# Reading an antibody interface, one change at a time

The surface covered by this binder is made of helix faces and the loops beside them. It mixes acidic side chains, a positively charged arginine, a greasy patch and a proline-rich stretch, so different parts of the binder face different chemistry. The target is a contact-dependent growth inhibition system immunity protein from unclassified Jatrophihabitans, and the binder is an antibody Fv. Structures and outcomes alike were computed, not measured: each change was judged on a predicted complex and how favorable its interface looked.

Target sequence: MKDFKALENLLAGYLHEDWRDEYESAWSAIRDFALSEPTHAPALGAEVHDLLERFSDEDDAVVAQFLTSDLGLGYAAEADGWGSYREWLLAVADQVDELLRGQPPEPPDRPRSGSAQV

Starting binder, heavy then light chain: VH: EVQLVQSGPEVKKPGASIKVSCRASGYIYKRDYITWVRQAPGQGLEWMGWINLHSGNTNSAQKFQGRVTMTTDTSTSTAYMEVRSLRSDDTAVYYCARSDRTGKDPDAAAYWGQGTLVTVSS VL: DIVMTQSPLSLPVTLGQPASISCRSSRGLLDFAGITGLNWFQQRPGQSPRRLIHNASKRDSGVPDRFSGSGSRTDFTLKISRVEAEDVGVYYCMQDLGPTWTFGQGTKVEIK

A model of the two together, with the target as the first chain:
Amino acid sequence: MKDFKALENLLAGYLHEDWRDEYESAWSAIRDFALSEPTHAPALGAEVHDLLERFSDEDDAVVAQFLTSDLGLGYAAEADGWGSYREWLLAVADQVDELLRGQPPEPPDRPRSGSAQV
Amino acid sequence: EVQLVQSGPEVKKPGASIKVSCRASGYIYKRDYITWVRQAPGQGLEWMGWINLHSGNTNSAQKFQGRVTMTTDTSTSTAYMEVRSLRSDDTAVYYCARSDRTGKDPDAAAYWGQGTLVTVSS
Amino acid sequence: DIVMTQSPLSLPVTLGQPASISCRSSRGLLDFAGITGLNWFQQRPGQSPRRLIHNASKRDSGVPDRFSGSGSRTDFTLKISRVEAEDVGVYYCMQDLGPTWTFGQGTKVEIK
Repeated sequence: MKDFKALENLLAGYLHEDWRDEYESAWSAIRDFALSEPTHAPALGAEVHDLLERFSDEDDAVVAQFLTSDLGLGYAAEADGWGSYREWLLAVADQVDELLRGQPPEPPDRPRSGSAQV
Repeated sequence: EVQLVQSGPEVKKPGASIKVSCRASGYIYKRDYITWVRQAPGQGLEWMGWINLHSGNTNSAQKFQGRVTMTTDTSTSTAYMEVRSLRSDDTAVYYCARSDRTGKDPDAAAYWGQGTLVTVSS
Repeated sequence: DIVMTQSPLSLPVTLGQPASISCRSSRGLLDFAGITGLNWFQQRPGQSPRRLIHNASKRDSGVPDRFSGSGSRTDFTLKISRVEAEDVGVYYCMQDLGPTWTFGQGTKVEIK
């Protein structure tokens, strides 16, 4: 039995081998997951942190292999400029959690970045 | 072009239930959703919830949780929305709309169903 | 959650003249996928709402090019370059940034 049901739902369900047939970008797929999975999306952050703790002594290649082979990831984070799958997973968790909080934070006024894109 | 055809108007007493149907003609992509919005007489638009026609996943506004059930019949491409324990302030036109979250069909929510008037009176 | 505030709430206009409707959100509407979750709807008297604009500025198919949307972050505008008689109705902004929708109060456009 897998401990990462929400993460697997995202990876195998949205970022599967043929994800480009459905989405214009990986972030579009992650956005659809966040908005469309009311049970799984709120649990994603905790699962990412649990996974990274479980693999804390492993090379990033071991993490990447687990994501692709066990959780069905079809997206290549390193080819998209990420320094590691750990870095990518943390960014995904942060963005999904921020979107779901629905808080009206004071928008960061960053004149150098007229649109807040992460 | 996808068209949404809703069930006809109904009159109900307080405490009753209503089930409104929304049939989609044409192809519905597996990531598409049917969204429900209502409009009380003389009032603005109020979002109620959505349902995915293929997965059955739903979400609803907190105001309606516990009273609203959304279901689907994939064989007929029909979404249903049931409101239980009707009150007089549930009198409204109930609309369905298609939505797309993939970015591949940006026009999905362009046109809504014709609306279903539900009148709740004693 | 996200509050959408429209102004004006009533907008009498002259045929052939421009019209402008403002919408402000309580938070920025740009998401991490680069989509601005701001939409504009038109509801003609006695009709269902119809979406005119999505992603803040993208005109839906079949919408006349006299309609345009602009703005970013929390401040958005719908413009009608030359009002026609068929443009009478109520206009709503709507956010779909999160899993829920929130509508503005509506702006009633009428010919004076």

Binder residues carry the prefix H: or L:, and residues without a prefix belong to the target. Numbering runs sequentially along each chain and is not an antibody numbering scheme.

In the starting model, H:K30 and H:R31 in CDR-H1 formed salt bridges with E22, while H:N57 in CDR-H2 hydrogen-bonded to the backbone of S36. On the light chain, L:D31 paired with R31, and L:F32 lay against W27, I30, R31, Q95 and L99. This design was the first reference. Each trial altered the current reference, which was replaced only when a change was predicted to be better.

## Trial 1: L:L30R

With L:L30R in place, the reference was predicted to remain the better binder, by a plain margin, and it was kept. L:L30 sits in CDR-L1 and had no lasting contact with the target. The arginine came only marginally near P105. Elsewhere, H:Y29 lost its hydrogen bond and packing with E22, although H:R31 gained packing on Y23 and H:T102 gained a backbone hydrogen bond with E24. A likely reason is that the new positive charge found no acidic partner.

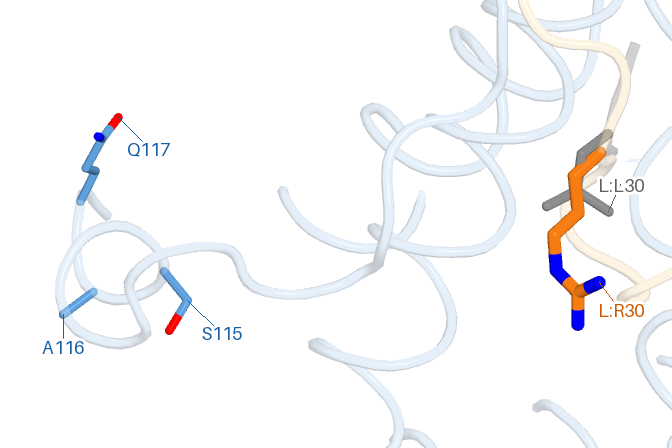
Close-up of L:L30R near target residues S115, A116 and Q117, with the old side chain in gray, the new one in orange and the target's residues in blue. Throughout, dashed lines are the polar contacts of just the one model drawn; the text follows the consensus of the predictions, so the two can differ.

## Trial 2: L:F32Y

Once L:F32Y was made, recognition of the target was predicted to deteriorate plainly, so the reference stayed. The phenylalanine, in CDR-L1, had packed on W27, I30, R31, Q95 and L99. The tyrosine kept W27 and Q95 but otherwise turned to P107 and P108, and the binder shifted on the target. H:Y29 lost E22 and H:W50 lost S36, while H:R31 and H:Y33 gained contacts with D32. The added hydroxyl probably suited the greasy site around I30 and L99 less well.

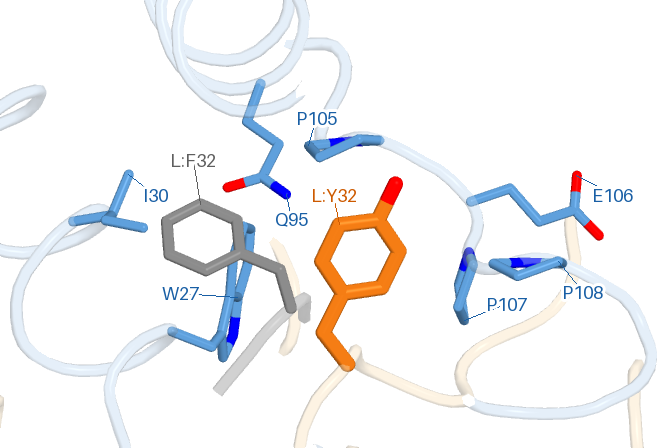
Close-up of L:F32Y with target residues W27, I30, Q95, P105, E106, P107 and P108.

## Trial 3: H:N57Y

The thing to know about H:N57Y is that it was predicted to weaken the interaction severely; the reference was retained. H:N57, in CDR-H2, had used its side chain to hydrogen-bond to the backbone of S36. The tyrosine instead packed on S36, E37 and P38. The binder shifted, H:Y29 lost its contacts with E22, and H:W50 moved its packing from S36 to L35. New contacts from H:R31 to Y23 and H:Y33 to D32 did not compensate. Plausibly, the bulkier ring could not fit without disturbing its surroundings.

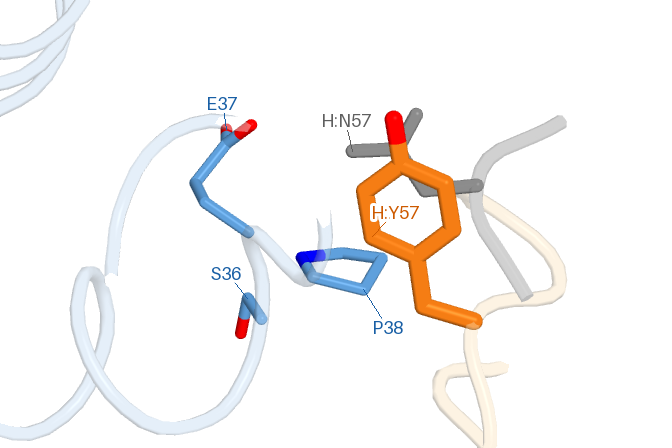
Close-up of H:N57Y with target residues S36, E37 and P38.

## Trial 4: L:P99Y

Against L:P99Y, the reference was again predicted to be the better binder, by a plain margin, and was not replaced. L:P99 lies in CDR-L3 and packed on L35. The tyrosine kept that contact and added L100, so the local packing looked broader, not poorer. The contacts do not explain the decline. The lesson is one of caution: a larger aromatic side chain can touch more of the target and still be predicted to bind less well.

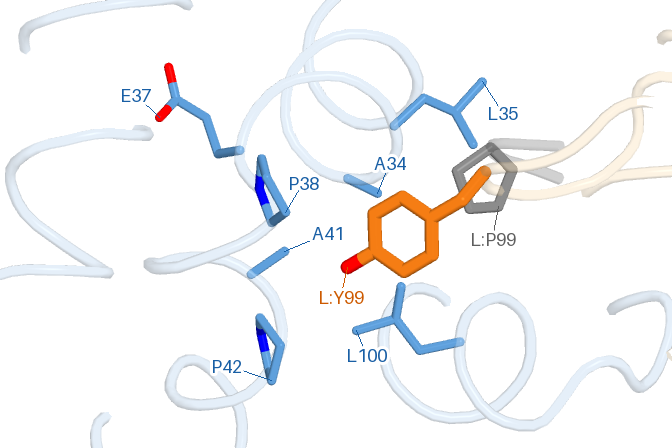
Close-up of L:P99Y with target residues A34, L35, E37, P38, A41, P42 and L100.

## Trial 5: H:R31T + L:R27H

When H:R31T and L:R27H were made together, recognition was predicted to deteriorate by a large margin, and the reference stood. H:R31 had bridged to E22, hydrogen-bonded to Y23 and the backbone of G13, and packed on Y14; the threonine only packed on Y23. In CDR-L1, L:H27 kept packing on Q103 and P104 but lost a hydrogen bond to the backbone of Q103. H:R101 gained a salt bridge with D32 but came close to R31, a like charge. Losing the positive charge opposite E22 probably hurt, though the pair cannot be separated.

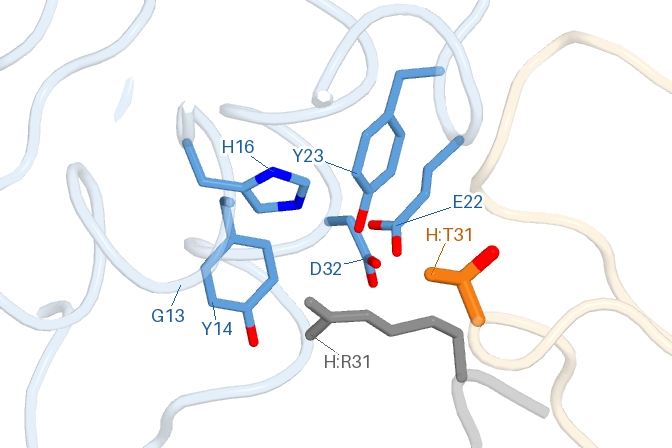
Close-up of H:R31T with target residues G13, Y14, H16, E22, Y23 and D32.

## Trial 6: H:Y33H

The thing to know about H:Y33H is that it was predicted to strengthen the interaction, plainly, and it became the new reference. H:Y33, in CDR-H1, had made no lasting contact with the target. The histidine hydrogen-bonded to S36 and packed on it. There was a price: H:Y29 lost its packing on E22, and H:R101 lost hydrogen bonds to S36 and the backbone of L35. A smaller, polar ring probably suits the small, polar S36.

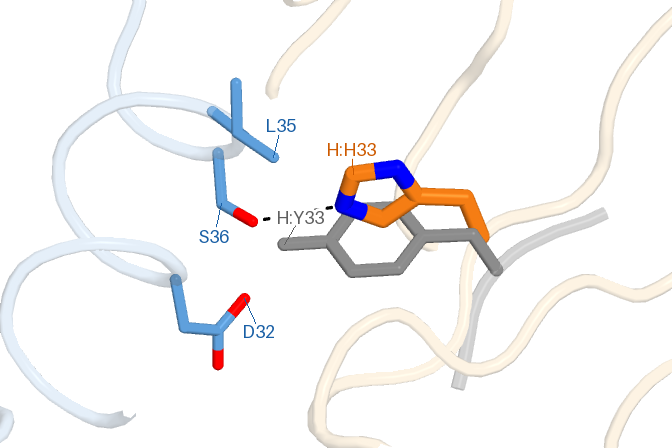
Close-up of H:Y33H with target residues D32, L35 and S36.

## Trial 7: L:G98Q

Measured against L:G98Q, the reference, now carrying H:H33, was predicted to be much the better binder and was kept. L:G98, in CDR-L3, had only grazed L35. The glutamine's side chain hydrogen-bonded to the backbone of L99, but the binder shifted and L:I35 lost its packing on R31. H:R31 gained packing on Y23. The loss at L:I35 may have contributed, but the contacts do not fully account for so large a decline.

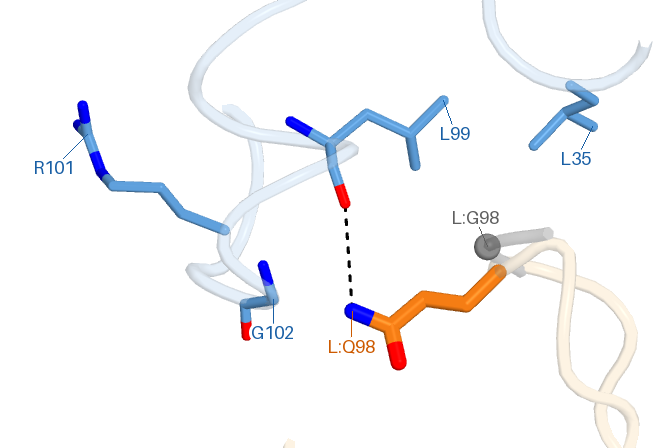
Close-up of L:G98Q with target residues L35, L99, R101 and G102.

## Trial 8: H:R31K

With H:R31K made, recognition was predicted to deteriorate greatly, and the reference remained in place. The lysine preserved the salt bridge with E22, the hydrogen bond to the backbone of G13 and the packing on Y14. What disappeared was the hydrogen bond to Y23; L:A33 gained packing on S28. Positive charge alone was therefore not enough. Arginine can form more hydrogen bonds than lysine, which probably matters here, though one lost bond seems a thin explanation for so large an effect.

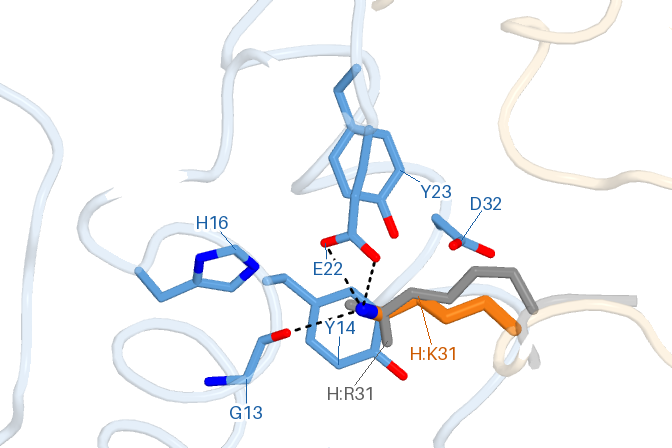
Close-up of H:R31K with target residues G13, Y14, H16, E22, Y23 and D32.

## Trial 9: L:L97F + L:W101H

The thing to know about L:L97F and L:W101H together is that they were predicted to strengthen the interaction, plainly; both were carried into the new reference. Both positions are in CDR-L3. L:L97 had packed on L99, and the phenylalanine kept that contact while adding P105. Position 101 had no lasting target contact before or after. The larger aromatic surface at 97 is a plausible source of the gain, but the two changes were never tested apart, so neither can claim the credit.

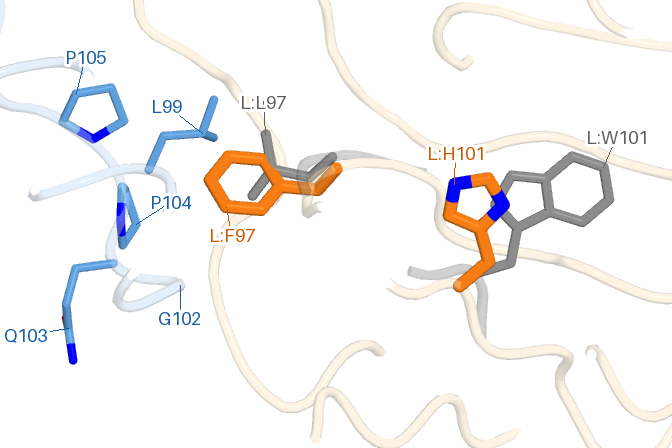
Close-up of L:L97F and L:W101H with target residues L99, G102, Q103, P104 and P105.

## Trial 10: L:D31N

Next to L:D31N, the reference was predicted to be far the better binder, and it was retained. L:D31, in CDR-L1, had formed a salt bridge with R31. Asparagine is close in size but uncharged, and the model could not place this variant reliably on the target, so no new contacts can be read from it. The probable reason is that nothing replaced the lost charge pairing.

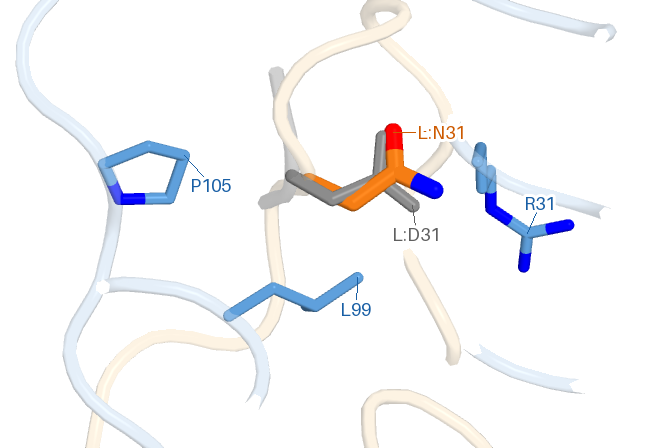
Close-up of L:D31N, the variant laid onto the earlier design's pose, with target residues R31, L99 and P105.

## Trial 11: L:D31F + L:F97N

After L:D31F and L:F97N were made together, recognition was predicted to continue essentially unaltered, so the reference was not replaced. L:F31 gave up the salt bridge but packed on W27, R31, Q95 and L99. L:N97 kept L99, lost P105 and hydrogen-bonded to R31. The binder shifted, exchanging several other contacts, including H:R101's packing on L35. Aromatic packing may have offset the missing charge at position 31, but the paired change leaves that unproven.

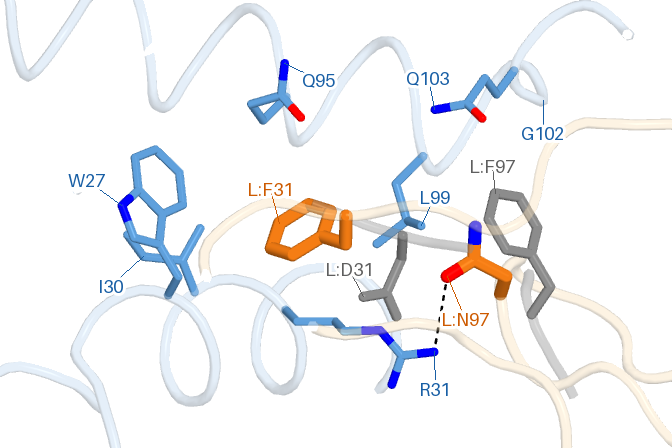
Close-up of L:D31F and L:F97N with target residues W27, I30, R31, Q95, L99, G102 and Q103.

## Trial 12: H:T102S

The thing to know about H:T102S is that it was predicted to leave the interaction about as it was; the reference was kept. H:T102, in CDR-H3, had packed on Y23. The serine made only slight contact with E22 and Y23. The two side chains are both small and polar, differing by one methyl group, which probably explains the minor effect.

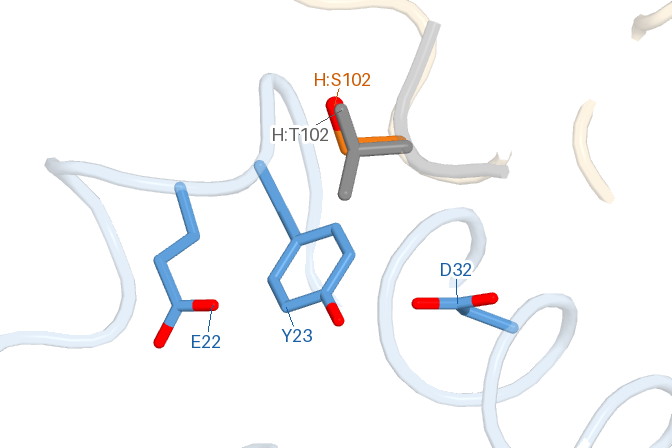
Close-up of H:T102S with target residues E22, Y23 and D32.

## Trial 13: L:F32W

Set beside L:F32W, the reference was predicted to be by far the better binder and was left unchanged. L:F32 now packed on P105 as well as W27, I30, R31, Q95 and L99. The tryptophan kept W27, Q95 and P105 and reached E106, P107 and P108, even hydrogen-bonding to the backbone of E106. It lost I30, R31 and L99, however, and L:A33 lost R31. As with tyrosine, leaving I30 and L99 for the proline-rich loop probably cost more than it gained.

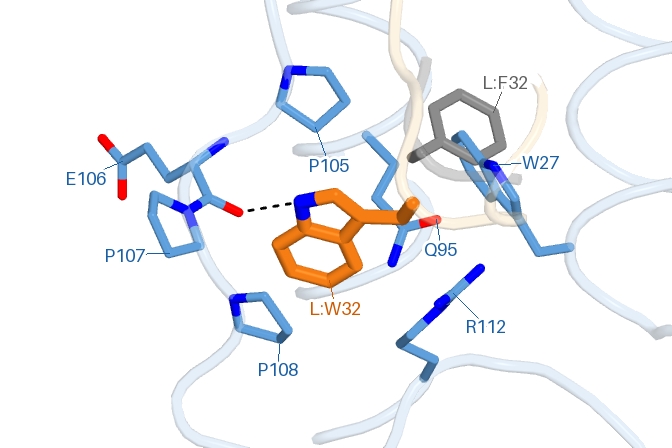
Close-up of L:F32W with target residues W27, Q95, P105, E106, P107, P108 and R112.

## Trial 14: L:G98Q, in the new reference

With L:G98Q made again, now beside L:F97 and L:H101, recognition was predicted to improve plainly, and the change was carried forward. The glutamine's side chain hydrogen-bonded to the backbones of L99 and R101 and packed on Q103, a fuller set of contacts than in its first trial. The binder shifted; H:W50 gained P38, while H:K104 lost Y23. The altered neighbors probably let the polar side chain settle better, though which one mattered is unknown.

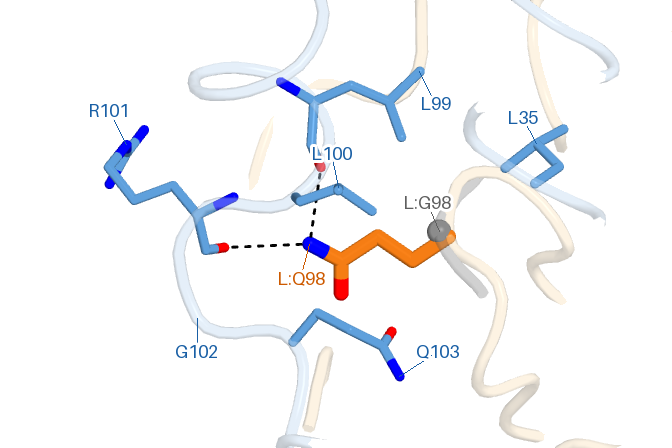
Close-up of L:G98Q, the old binder laid onto the new pose, with target residues L35, L99, L100, R101, G102 and Q103.

## Trial 15: H:Y29R + L:F32P

The thing to know about H:Y29R and L:F32P together is that they were predicted to weaken the interaction drastically; the reference stayed. H:Y29 had hydrogen-bonded to E22, and L:F32 had packed on W27, I30, R31, Q95, V96 and L99. Neither replacement could be placed reliably. Proline lacks the aromatic ring that filled the greasy site, a probable contributor, but the harm cannot be divided between the two changes.

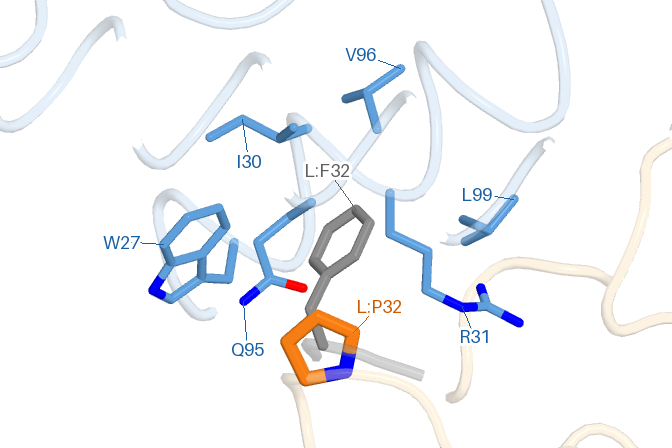
Close-up of L:F32P, the variant laid onto the earlier design's pose, with target residues W27, I30, R31, Q95, V96 and L99.

## Trial 16: H:H54E

Compared with H:H54E, the reference was predicted to be matched as a binder, with no clear difference, and it was kept. H:H54, in CDR-H2, had only brushed R112. The glutamate made no lasting contact, despite carrying a charge opposite to that of R112. A position contributing so little probably had little to lose.

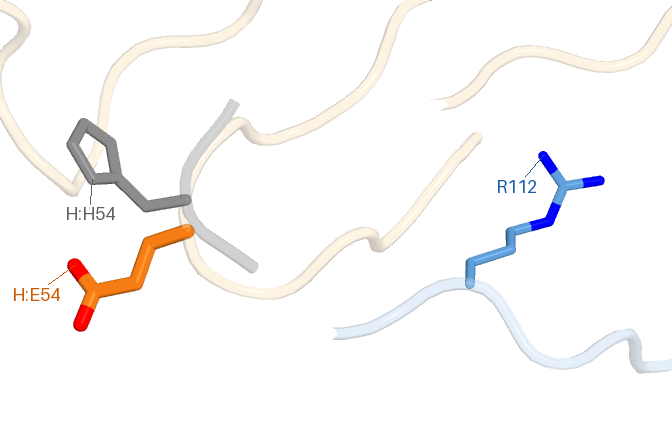
Close-up of H:H54E with target residue R112.

## Trial 17: L:A33E + L:I35E

With L:A33E and L:I35E made together, recognition was predicted to deteriorate by a large margin, and the reference was retained. L:A33 had packed on W27 and R31, and L:I35 on R31. L:E33 kept both contacts and added hydrogen bonds to S28, but L:E35 merely grazed R31. The binder shifted, and contacts from L:P99 and L:T100 to Q103 were lost. Placing two acids where small or greasy side chains had packed probably disrupted the fit, though their effects cannot be separated.

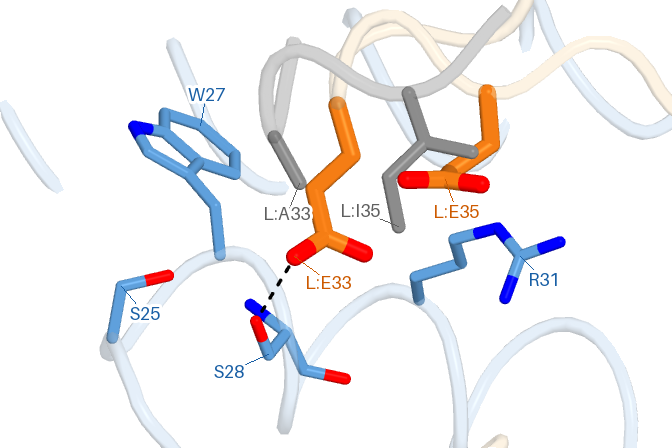
Close-up of L:A33E and L:I35E with target residues S25, W27, S28 and R31.

## The best design

The best design was the starting binder with H:Y33H, L:L97F, L:W101H and L:G98Q, and it was predicted to be far better than the start.

Final binder, heavy then light chain: VH: EVQLVQSGPEVKKPGASIKVSCRASGYIYKRDHITWVRQAPGQGLEWMGWINLHSGNTNSAQKFQGRVTMTTDTSTSTAYMEVRSLRSDDTAVYYCARSDRTGKDPDAAAYWGQGTLVTVSS VL: DIVMTQSPLSLPVTLGQPASISCRSSRGLLDFAGITGLNWFQQRPGQSPRRLIHNASKRDSGVPDRFSGSGSRTDFTLKISRVEAEDVGVYYCMQDFQPTHTFGQGTKVEIK

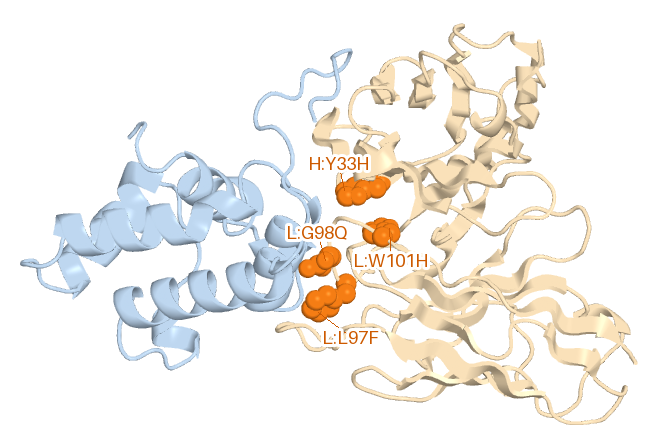
The whole final complex, with the target in pale blue, the binder in pale orange and the side chains that differ from the start as orange spheres.

## What this target wants from a binder

Around E22, the predictions favor positive charge, and at H:31 specifically arginine: lysine was predicted to be far worse, as was threonine when paired with L:R27H. Near S36, they favor asparagine at H:57 and histidine at H:33, modest polar side chains that fit beside a small residue. Tyrosine was the poorer choice at both positions.

The greasy site around W27, I30 and L99 favors phenylalanine at L:32. Tyrosine and tryptophan drifted toward the prolines, and proline fared badly in a paired change. Nearby, the predictions favor keeping L:A33 and L:I35 over a pair of glutamates.

Facing R31, L:31 favors aspartate over asparagine. Phenylalanine may be an alternative, but it was tried only alongside L:F97N. In CDR-L3, phenylalanine at 97 with histidine at 101 was favored as a pair, and glutamine at 98 only once that pair was present. A change that fails in one setting can therefore merit another trial in a different one. Proline was favored over tyrosine at L:99.

The predictions advise against an arginine at L:30, where it found no partner, and against judging a change by how much target it touches. H:102 and H:54 tolerated the single changes tried there, so they look like minor contributors.